Target, the host attachment protein from Ferrovibrio (possibly one domain of it): MAIPLPSPTWILVADASQARVFELRSLAGPLAAVPDFTMTAEDTHGFSRDLKSDRPGRAFASSDNRRAAVEPRHDPHQLAKDRFAEAIAERLNHACGEKRFVQLVVIAPPRLLGALRQDFAAAVRDIIAVEINKDLVKANQADILDHVKTALAPAG

Starting binder, a 126-residue nanobody (VHH): EVQLVESGGGLVQPGGSLRLSCAASGFTFSDHHMSWVRQAPGKGLEWIGRILRSGITNYNPSLKSLVTISRDNSKNTLYLQMNSLRAEDTATYYCARHGNERREGDIIYYYYIDYWGQGTTVTVSS

Predicted complex (target, then binder):
């Protein structure tokens, strides 16, 4: 029995510097860009210390206990990444409240995924169908769709 | 073992209403998102909507005004209320459970259907 796609499904493709969102209404495609969700991290310019920030406790925040994080003062590059994740999540939380999508696929590197999970509202977290731990921000839409189709139609 | 048993199907006249039930057993019902899916004769599956464990509902936009999904965790029962039924709503209606988180390599699966009910048939006779 073929599994029907909840429609519309949104696909967030992000890394530390860019985010794009696509809408998928059928597993055959096509992906349609959601124009108001192309985002860049404006604070990444000139930073050289982004690899030194370490917040091990942020990987899986409890949904019940999440607060707006007070950023550590050690590393402005990590602060910029945390702000970008918050901006992405705020936009998607709002769109979810407006019922613009009924399912979410998140494609992002592990550290950004962790930050996004902490910042997504429970309503968004509960409709994330798949997380793909890859940086596909520069991939073309056909490659993104292939990853999404494989993840949403598992073998068994 | 996990079981999902739909009931409440049958013959209904156009314009009528019908409430389907899905009795769940063999798992902690309140921990799972649930979906309703239908299949008209000779056609593919159509997703109707889902209800999250939090109680939030998401509907197929083409059906949103016609259906209501609810759950009663104290009775381990999922419901589908259908109103203003039309001949094209004739279908087998399936209850479906979403699985728990699992990881396979770089992919984490949070939302996938892992059990299907046997279905209950609704016939809308014009």
């Amino acid at each position: 029995m073929a599994i029907p796609l909840p429609s519309p499904t949104w696909i967030l493709v992000a890394d530390a510097s860019q985010a794009r969102v696509f809408e998928l209404r059928s597993l055959a495609g096509p992906l349609a860009a959601v124009p108001d969700f192309t985002m860049t991290a404006e604070d990444t310019h000139g930073f050289s210390r982004d690899l030194k920030s370490d917040r091990p406790g942020r990987a899986f925040a409890s949904s019940d206990n999440r607060r707006a994080a007070v950023e550590p003062r050690h590393d402005p590059h990590q602060l910029a990444k945390d702000r970008f994740a918050e901006a992405i999540a705020e936009r998607l939380n709002h769109a979810c409240g407006e019922k613009r999508f009924v399912q979410l696929v998140v494609i992002a590197p592990p550290r950004l995924l962790g930050a996004l999970r902490q910042d997504f509202a429970a309503a968004v977290r509960d409709i994330i169908a798949v997380e793909i731990n890859k940086d596909l921000v520069k991939a073309n839409q056909a490659d993104i769709l292939d990853h999404v189709k494989t993840a949403l139609a598992p073998a068994g | 073992e996990v079981q999902l048993v739909e009931s409440g199907g049958g013959l209904v006249q156009p314009g009528g209403s019908l409430r389907l039930s899905c009795a769940a057993s063999g798992f902690t019902f309140s921990d799972h998102h649930m979906s309703w899916v239908r299949q008209a004769p000779g056609k593919g599956l159509e997703w109707i909507g889902r209800i999250l464990r939090s109680g939030i509902t998401n509907y197929n936009p083409s059906l949103k005004s016609l259906v209501t999904i609810s759950r009663d965790n104290s009775k381990n029962t999922l419901y589908l209320q259908m109103n203003s039924l039309r001949a094209e709503d004739t279908a087998t209606y399936y209850c479906a459970r979403h699985g728990n988180e699992r990881r396979e390599g770089d992919i984490i699966y949070y939302y996938y259907i892992d059990y299907w009910g046997q279905g209950t048939t609704v016939t809308v006779s014009s």

Residues are numbered sequentially along each chain, not by an antibody scheme. All structures and binding outcomes here are computed predictions, and none is measured.

The site includes the target's strand from Val130 to Asn133, the preceding residues Asp126 to Ala129, a helix bearing Ala151, and loops around Pro4 and Val102. In the starting design, binder residues 106 to 111 of CDR3 run alongside the strand, hydrogen bonding backbone to backbone. CDR2 reaches target Val102, Ala123 and Asp126, while the binder's framework covers the target's N-terminus. Each trial makes one or more substitutions in the parent, the best design so far.

## Trial 1: Y110S

With the parent as the baseline, Y110S leaves predicted affinity about level. Binder Tyr110 lies against target Ile128, Ala129 and Glu131, and hydrogen bonds to Glu131. Serine keeps only the contact and backbone hydrogen bond with Ala129. The contacts do not explain why removing the ring costs so little. The parent stays.

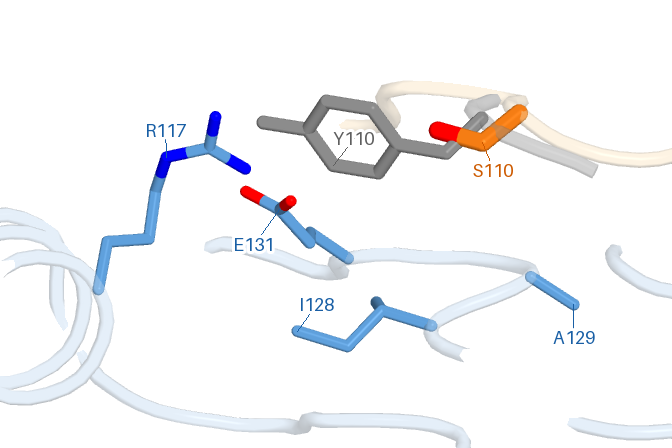
Y110S with target Arg117, Ile128, Ala129 and Glu131, showing the old side chain in gray, the new one in orange and target residues in blue. Each close-up shows one of several predicted models, with close polar atoms joined by dashes; the text goes by what most predictions agree on, which may be fewer bonds.

## Trial 2: Y110D

For Y110D, the computed result is weaker binding. Aspartate keeps the backbone bond to target Ala129, but puts a negative charge beside target Glu131, where tyrosine offered a hydrogen bond. Repulsion is a plausible cause. Binder Tyr109 also loses contact with target Ala151. The substitution is dropped.

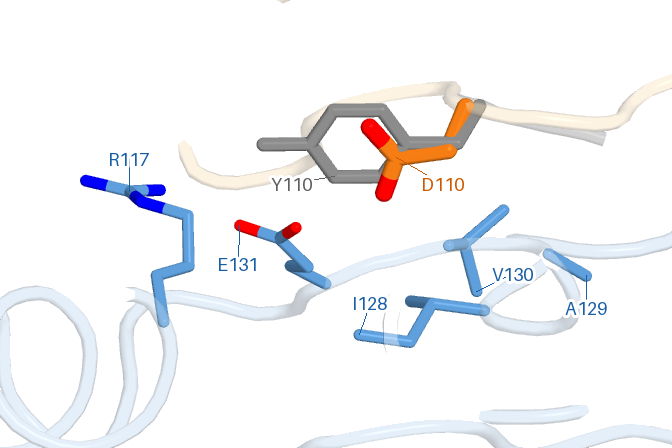
Y110D with target Arg117, Ile128, Ala129, Val130 and Glu131.

## Trial 3: I56F

Variant I56F gives approximate parity in predicted affinity. In CDR2, Ile56 rests on target Ala123, whereas phenylalanine only grazes target Asp126. Binder Arg50 loses its hydrogen bond to the backbone of target Val102, and binder Trp47 leaves target Pro4. The larger ring seems to find no pocket to fill, and the parent is kept.

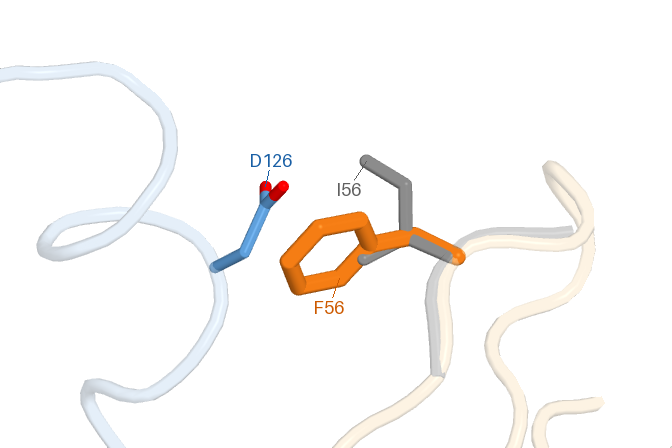
I56F with target Asp126, the old binder laid onto the new pose.

## Trial 4: R50N

With R50N, the binder's modelled affinity falls. The long Arg50 of CDR2 reaches the backbone of target Val102, while the shorter asparagine finds no lasting partner. Binder Trp47 again leaves target Pro4. Trial 3 tolerates both losses, so they cannot fully explain this result. Arg50 stays.

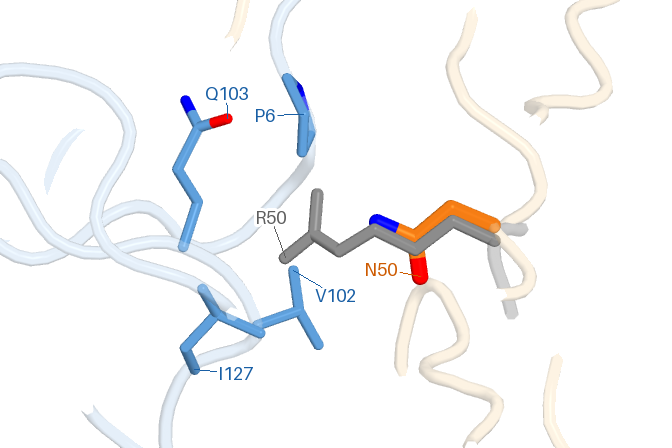
R50N with target Pro6, Val102, Gln103 and Ile127.

## Trial 5: H33K and Y110E

Given H33K and Y110E, the binder is expected to bind worse. Position 33, in CDR1, only brushes target Asp126 with either side chain. Binder Glu110 gains a salt bridge to target Arg117, but trades the hydrogen bond to target Glu131 for a close approach of like charges. This echoes trial 2, although the effects of the two substitutions cannot be separated. Neither is kept.

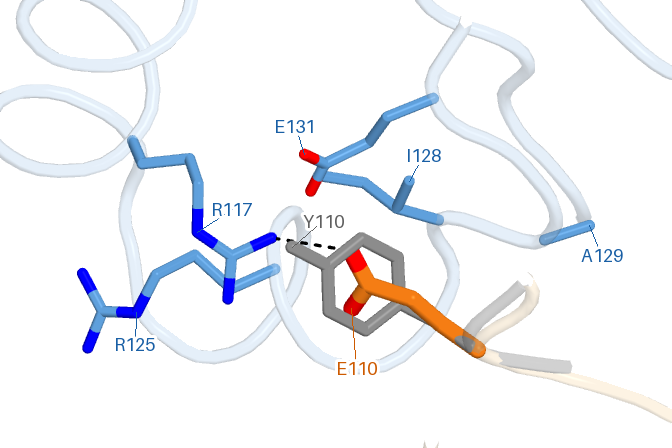
Y110E with target Arg117, Arg125, Ile128, Ala129 and Glu131.

## Trial 6: L52W and I108K

Relative to the parent, L52W with I108K lowers predicted affinity sharply. In the parent, binder Leu52 sits against target Asp126, and binder Ile108 pairs its backbone with target Glu131. The variant cannot be placed reliably on the target, so there are no new contacts to interpret and neither substitution can be singled out. Both are dropped.

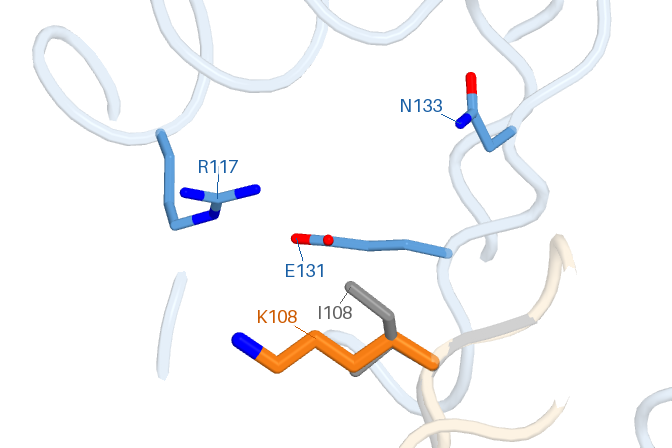
I108K with target Arg117, Glu131 and Asn133.

## Trial 7: D106E

Computed binding is essentially unaltered by D106E. Both acids make a backbone hydrogen bond with target Asn133. Glutamate, one carbon longer, also forms a salt bridge with target Lys134, while binder Arg50 loses its bond to target Val102. The changes may cancel, or the bridge may be worth little, as is common where water competes for the charges. Asp106 stays.

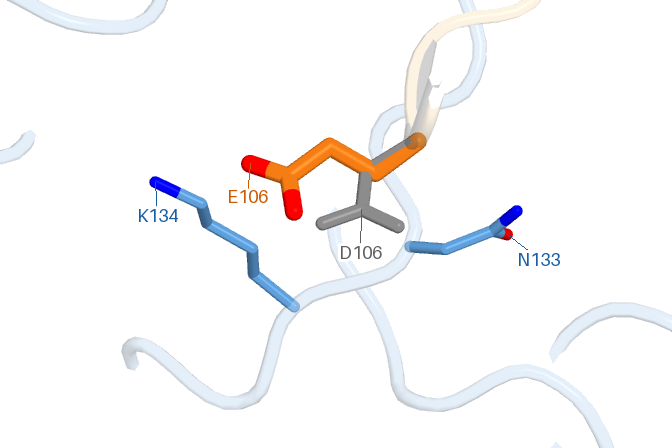
D106E with target Asn133 and Lys134.

## Trial 8: Y59N and I108H

The variant carrying Y59N and I108H shows a predicted affinity gain. In CDR2, Tyr59 skims target Ser7 and Val102, and asparagine skims only Val102. Binder His108 keeps isoleucine's backbone bond to target Glu131. Elsewhere, binder Asp106 settles against target Lys134, while binder Trp47 and Arg50 lose their contacts with target Val102. These shifts do not clearly explain the gain, and neither substitution can take the credit alone. This variant becomes the parent.

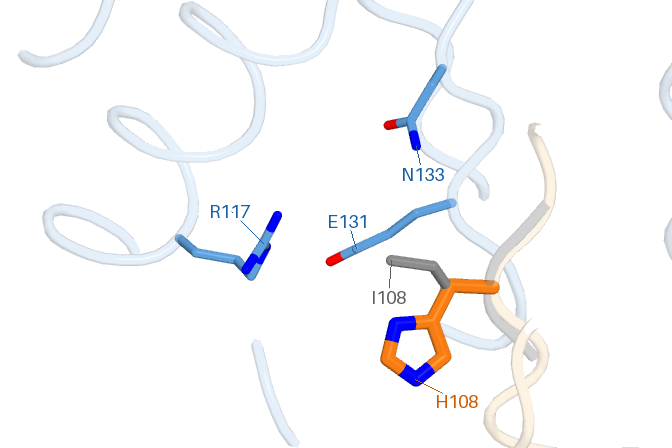
I108H with target Arg117, Glu131 and Asn133.

## Trial 9: Y111F

With Y111F, predicted affinity rises. In the current parent, binder Tyr111 lies across target Asp126, Ile127, Ile128 and Ala129, and hydrogen bonds to the Asp126 backbone. Phenylalanine gives up that bond but preserves the packing and the backbone pairing with Ala129. Binder Trp47 also regains target Val102. Perhaps the hydroxyl's bond does not repay the cost of stripping water from it on this largely nonpolar patch. Y111F is carried forward.

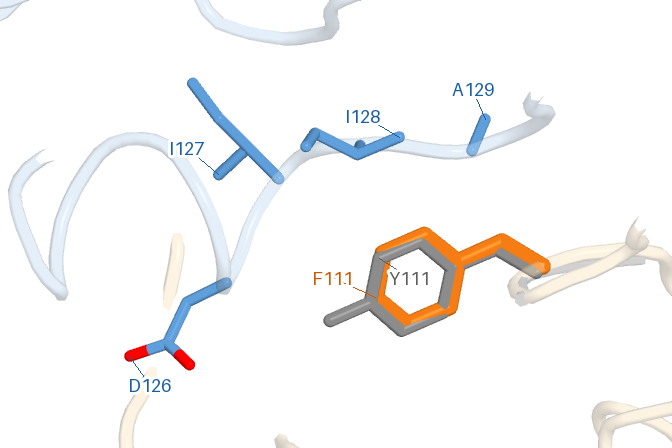
Y111F with target Asp126, Ile127, Ile128 and Ala129.

## Trial 10: Y110S

If this parent is given Y110S, it is predicted to bind far worse. Serine now makes only glancing contact with target Ala129, losing the backbone bond there along with tyrosine's contacts to target Ile128 and Glu131. Binder Ile107 leaves target Ile132 and binder Asn58 leaves target Ile127, suggesting a shift in the pose. The same substitution is neutral in trial 1, so tolerance in one parent need not transfer to another. Tyr110 stays.

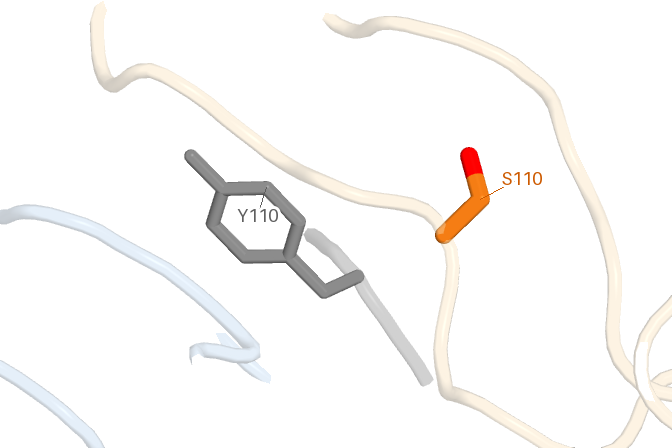
Y110S, the old binder laid onto the new pose, with no target residue close enough to draw.

## Trial 11: H32Y

Against the parent, H32Y lowers predicted affinity. Neither histidine nor tyrosine at this CDR1 position holds a steady contact with the target, so the contacts offer no explanation. An indirect effect on loop shape is possible. The substitution is dropped.

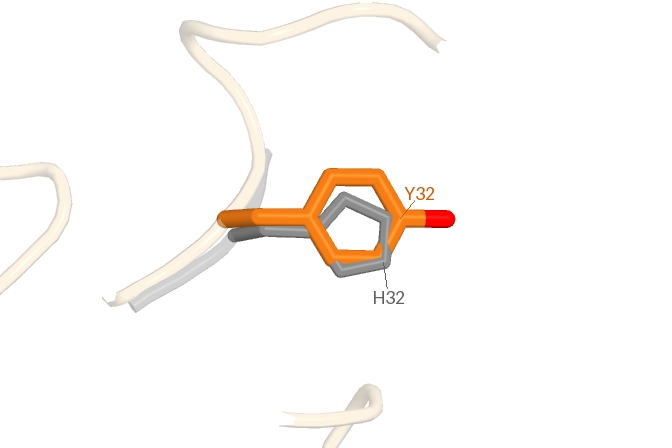
H32Y, with no target residue close enough to draw.

## Trial 12: Y109A

The computed outcome of Y109A is much weaker binding. Binder Tyr109 rests on target Ala151 and Pro154, while alanine only brushes target Ala129, Val130 and Ala151. As in trial 10, binder Ile107 and Asn58 lose target Ile132 and Ile127, respectively. A methyl group is probably too small to seat this part of CDR3, and new contacts elsewhere, such as binder Ser62 bonding to target Arg25, do not compensate. The parent stays.

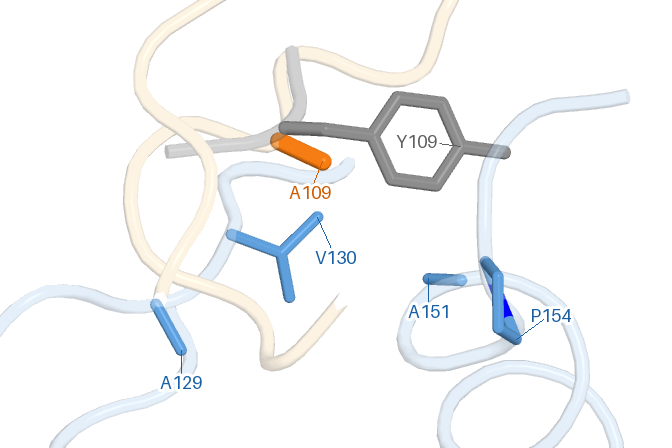
Y109A with target Ala129, Val130, Ala151 and Pro154.

## Trial 13: R102N

Variant R102N brings a predicted affinity loss. The binder's Arg102, in CDR3, lightly touches target Pro154, and asparagine makes no persistent contact. Arginine's reach or charge may matter, but so faint a contact is thin evidence. Arg102 is retained.

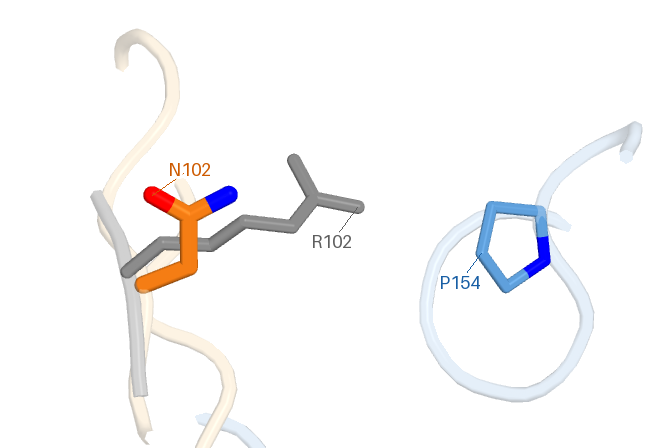
R102N with target Pro154.

## Trial 14: I56K

With I56K, modelled affinity stays about where it was. Binder Ile56 only grazes target Asp126 in this parent, and lysine forms a salt bridge with it. As in trial 7, a new charge pair brings no clear benefit, possibly because both charges are already well satisfied by water. The parent is unchanged.

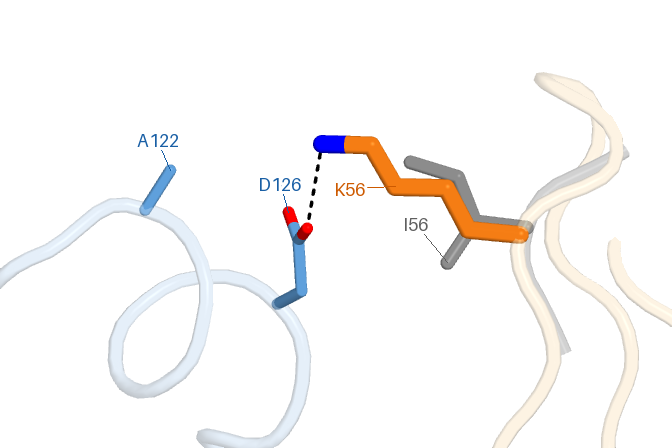
I56K with target Ala122 and Asp126.

## Trial 15: Y110L and F111H

Given Y110L and F111H, the binder is expected to bind less well. Binder Leu110 still touches target Ile128 and Glu131, but its side chain cannot hydrogen bond. Binder His111 adds a backbone bond to target Ile128, yet packs only against target Asp126, giving up the stretch from Ile127 to Ala129. Binder Arg50 also loses a hydrogen bond to target Gln103. Either substitution could be responsible, and neither is kept.

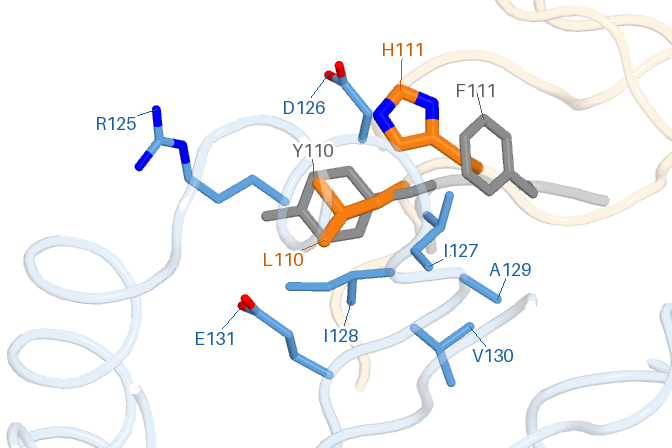
F111H and Y110L with target residues Arg125 through Glu131.

## Trial 16: Y109V

Compared with the parent, Y109V raises predicted affinity. Where binder Tyr109 reaches target Ala151 and Pro154, valine sits against Val130 on the target strand itself. Valine is branched at its beta carbon, favors an extended backbone and offers more nonpolar surface than alanine, which could explain the contrast with trial 12. The gain comes even though binder Leu45 and Tyr94 lose contact with target Met1. Y109V is carried forward.

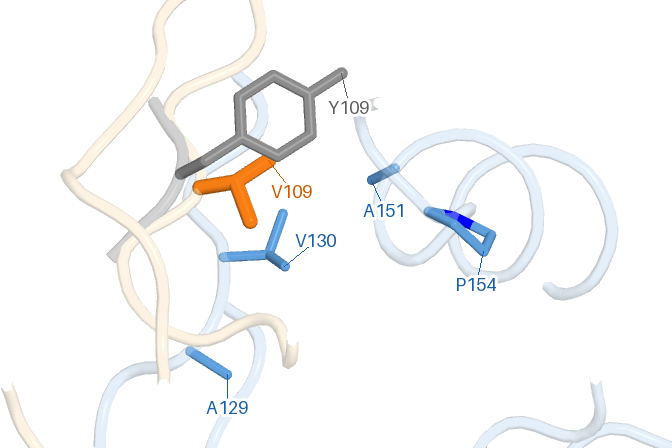
Y109V with target Ala129, Val130, Ala151 and Pro154.

## Trial 17: Y110W

For Y110W, computed binding is weaker. Tryptophan keeps the packing on target Ile128 and Ala129 and the backbone bond to Ala129, but loses both the packing and the hydrogen bond with target Glu131. In this parent an aromatic ring alone seems insufficient, and tyrosine's shape and hydroxyl probably suit Glu131 better. The substitution is dropped.

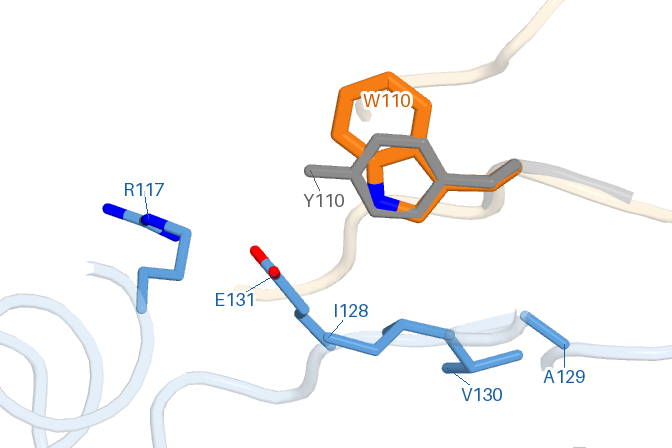
Y110W with target Arg117, Ile128, Ala129, Val130 and Glu131.

## The final design

The best design overall is the variant from trial 16, carrying Y59N, I108H, Y109V and Y111F. It is predicted to bind far better than the starting design, and its interface is modelled with confidence.

Final sequence: EVQLVESGGGLVQPGGSLRLSCAASGFTFSDHHMSWVRQAPGKGLEWIGRILRSGITNNNPSLKSLVTISRDNSKNTLYLQMNSLRAEDTATYYCARHGNERREGDIHVYFYIDYWGQGTTVTVSS

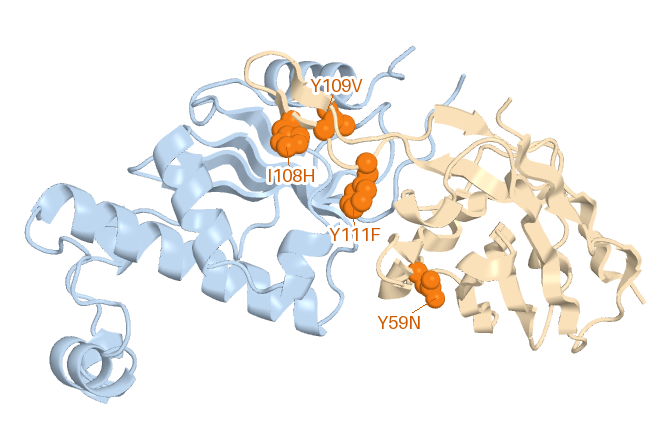
The whole final complex, with the target in pale blue, the binder in pale orange and side chains that differ from the start as orange spheres.

## What this target wants from a binder

The predictions favor a CDR3 that pairs with the target's strand. Backbone hydrogen bonds join binder Asp106 to target Asn133, binder His108 to target Glu131, and binder Tyr110 and Phe111 to target Ala129. Along this stretch of the binder, the preferred side chains are a compact, branched valine at 109 against target Val130, a tyrosine at 110 bonding to target Glu131, and a nonpolar phenylalanine at 111 over target Asp126 to Ala129. Binder Ile107 adds packing on target Ile132 and Ala151. Binder His108 and Asn59 are supported only as a pair.

Around that core, the predictions favor keeping binder Arg50, which in the final model bonds to target Gln103, and binder Arg102, which bonds to the backbone of target Ala151 and Ala153. Hydrophobic framework residues Val37, Leu45, Trp47 and Trp116 cover the target's N-terminal loop, although no trial tests them.

The predictions argue against an acid at binder position 110, beside target Glu131, and against serine or tryptophan there in the later parents. They also disfavor alanine at binder position 109, tyrosine at 32, and the pairs L52W with I108K and Y110L with F111H. Extra salt bridges from binder positions 56 and 106 leave predicted affinity about level, so a close fit along the strand appears to matter more than added charge pairs.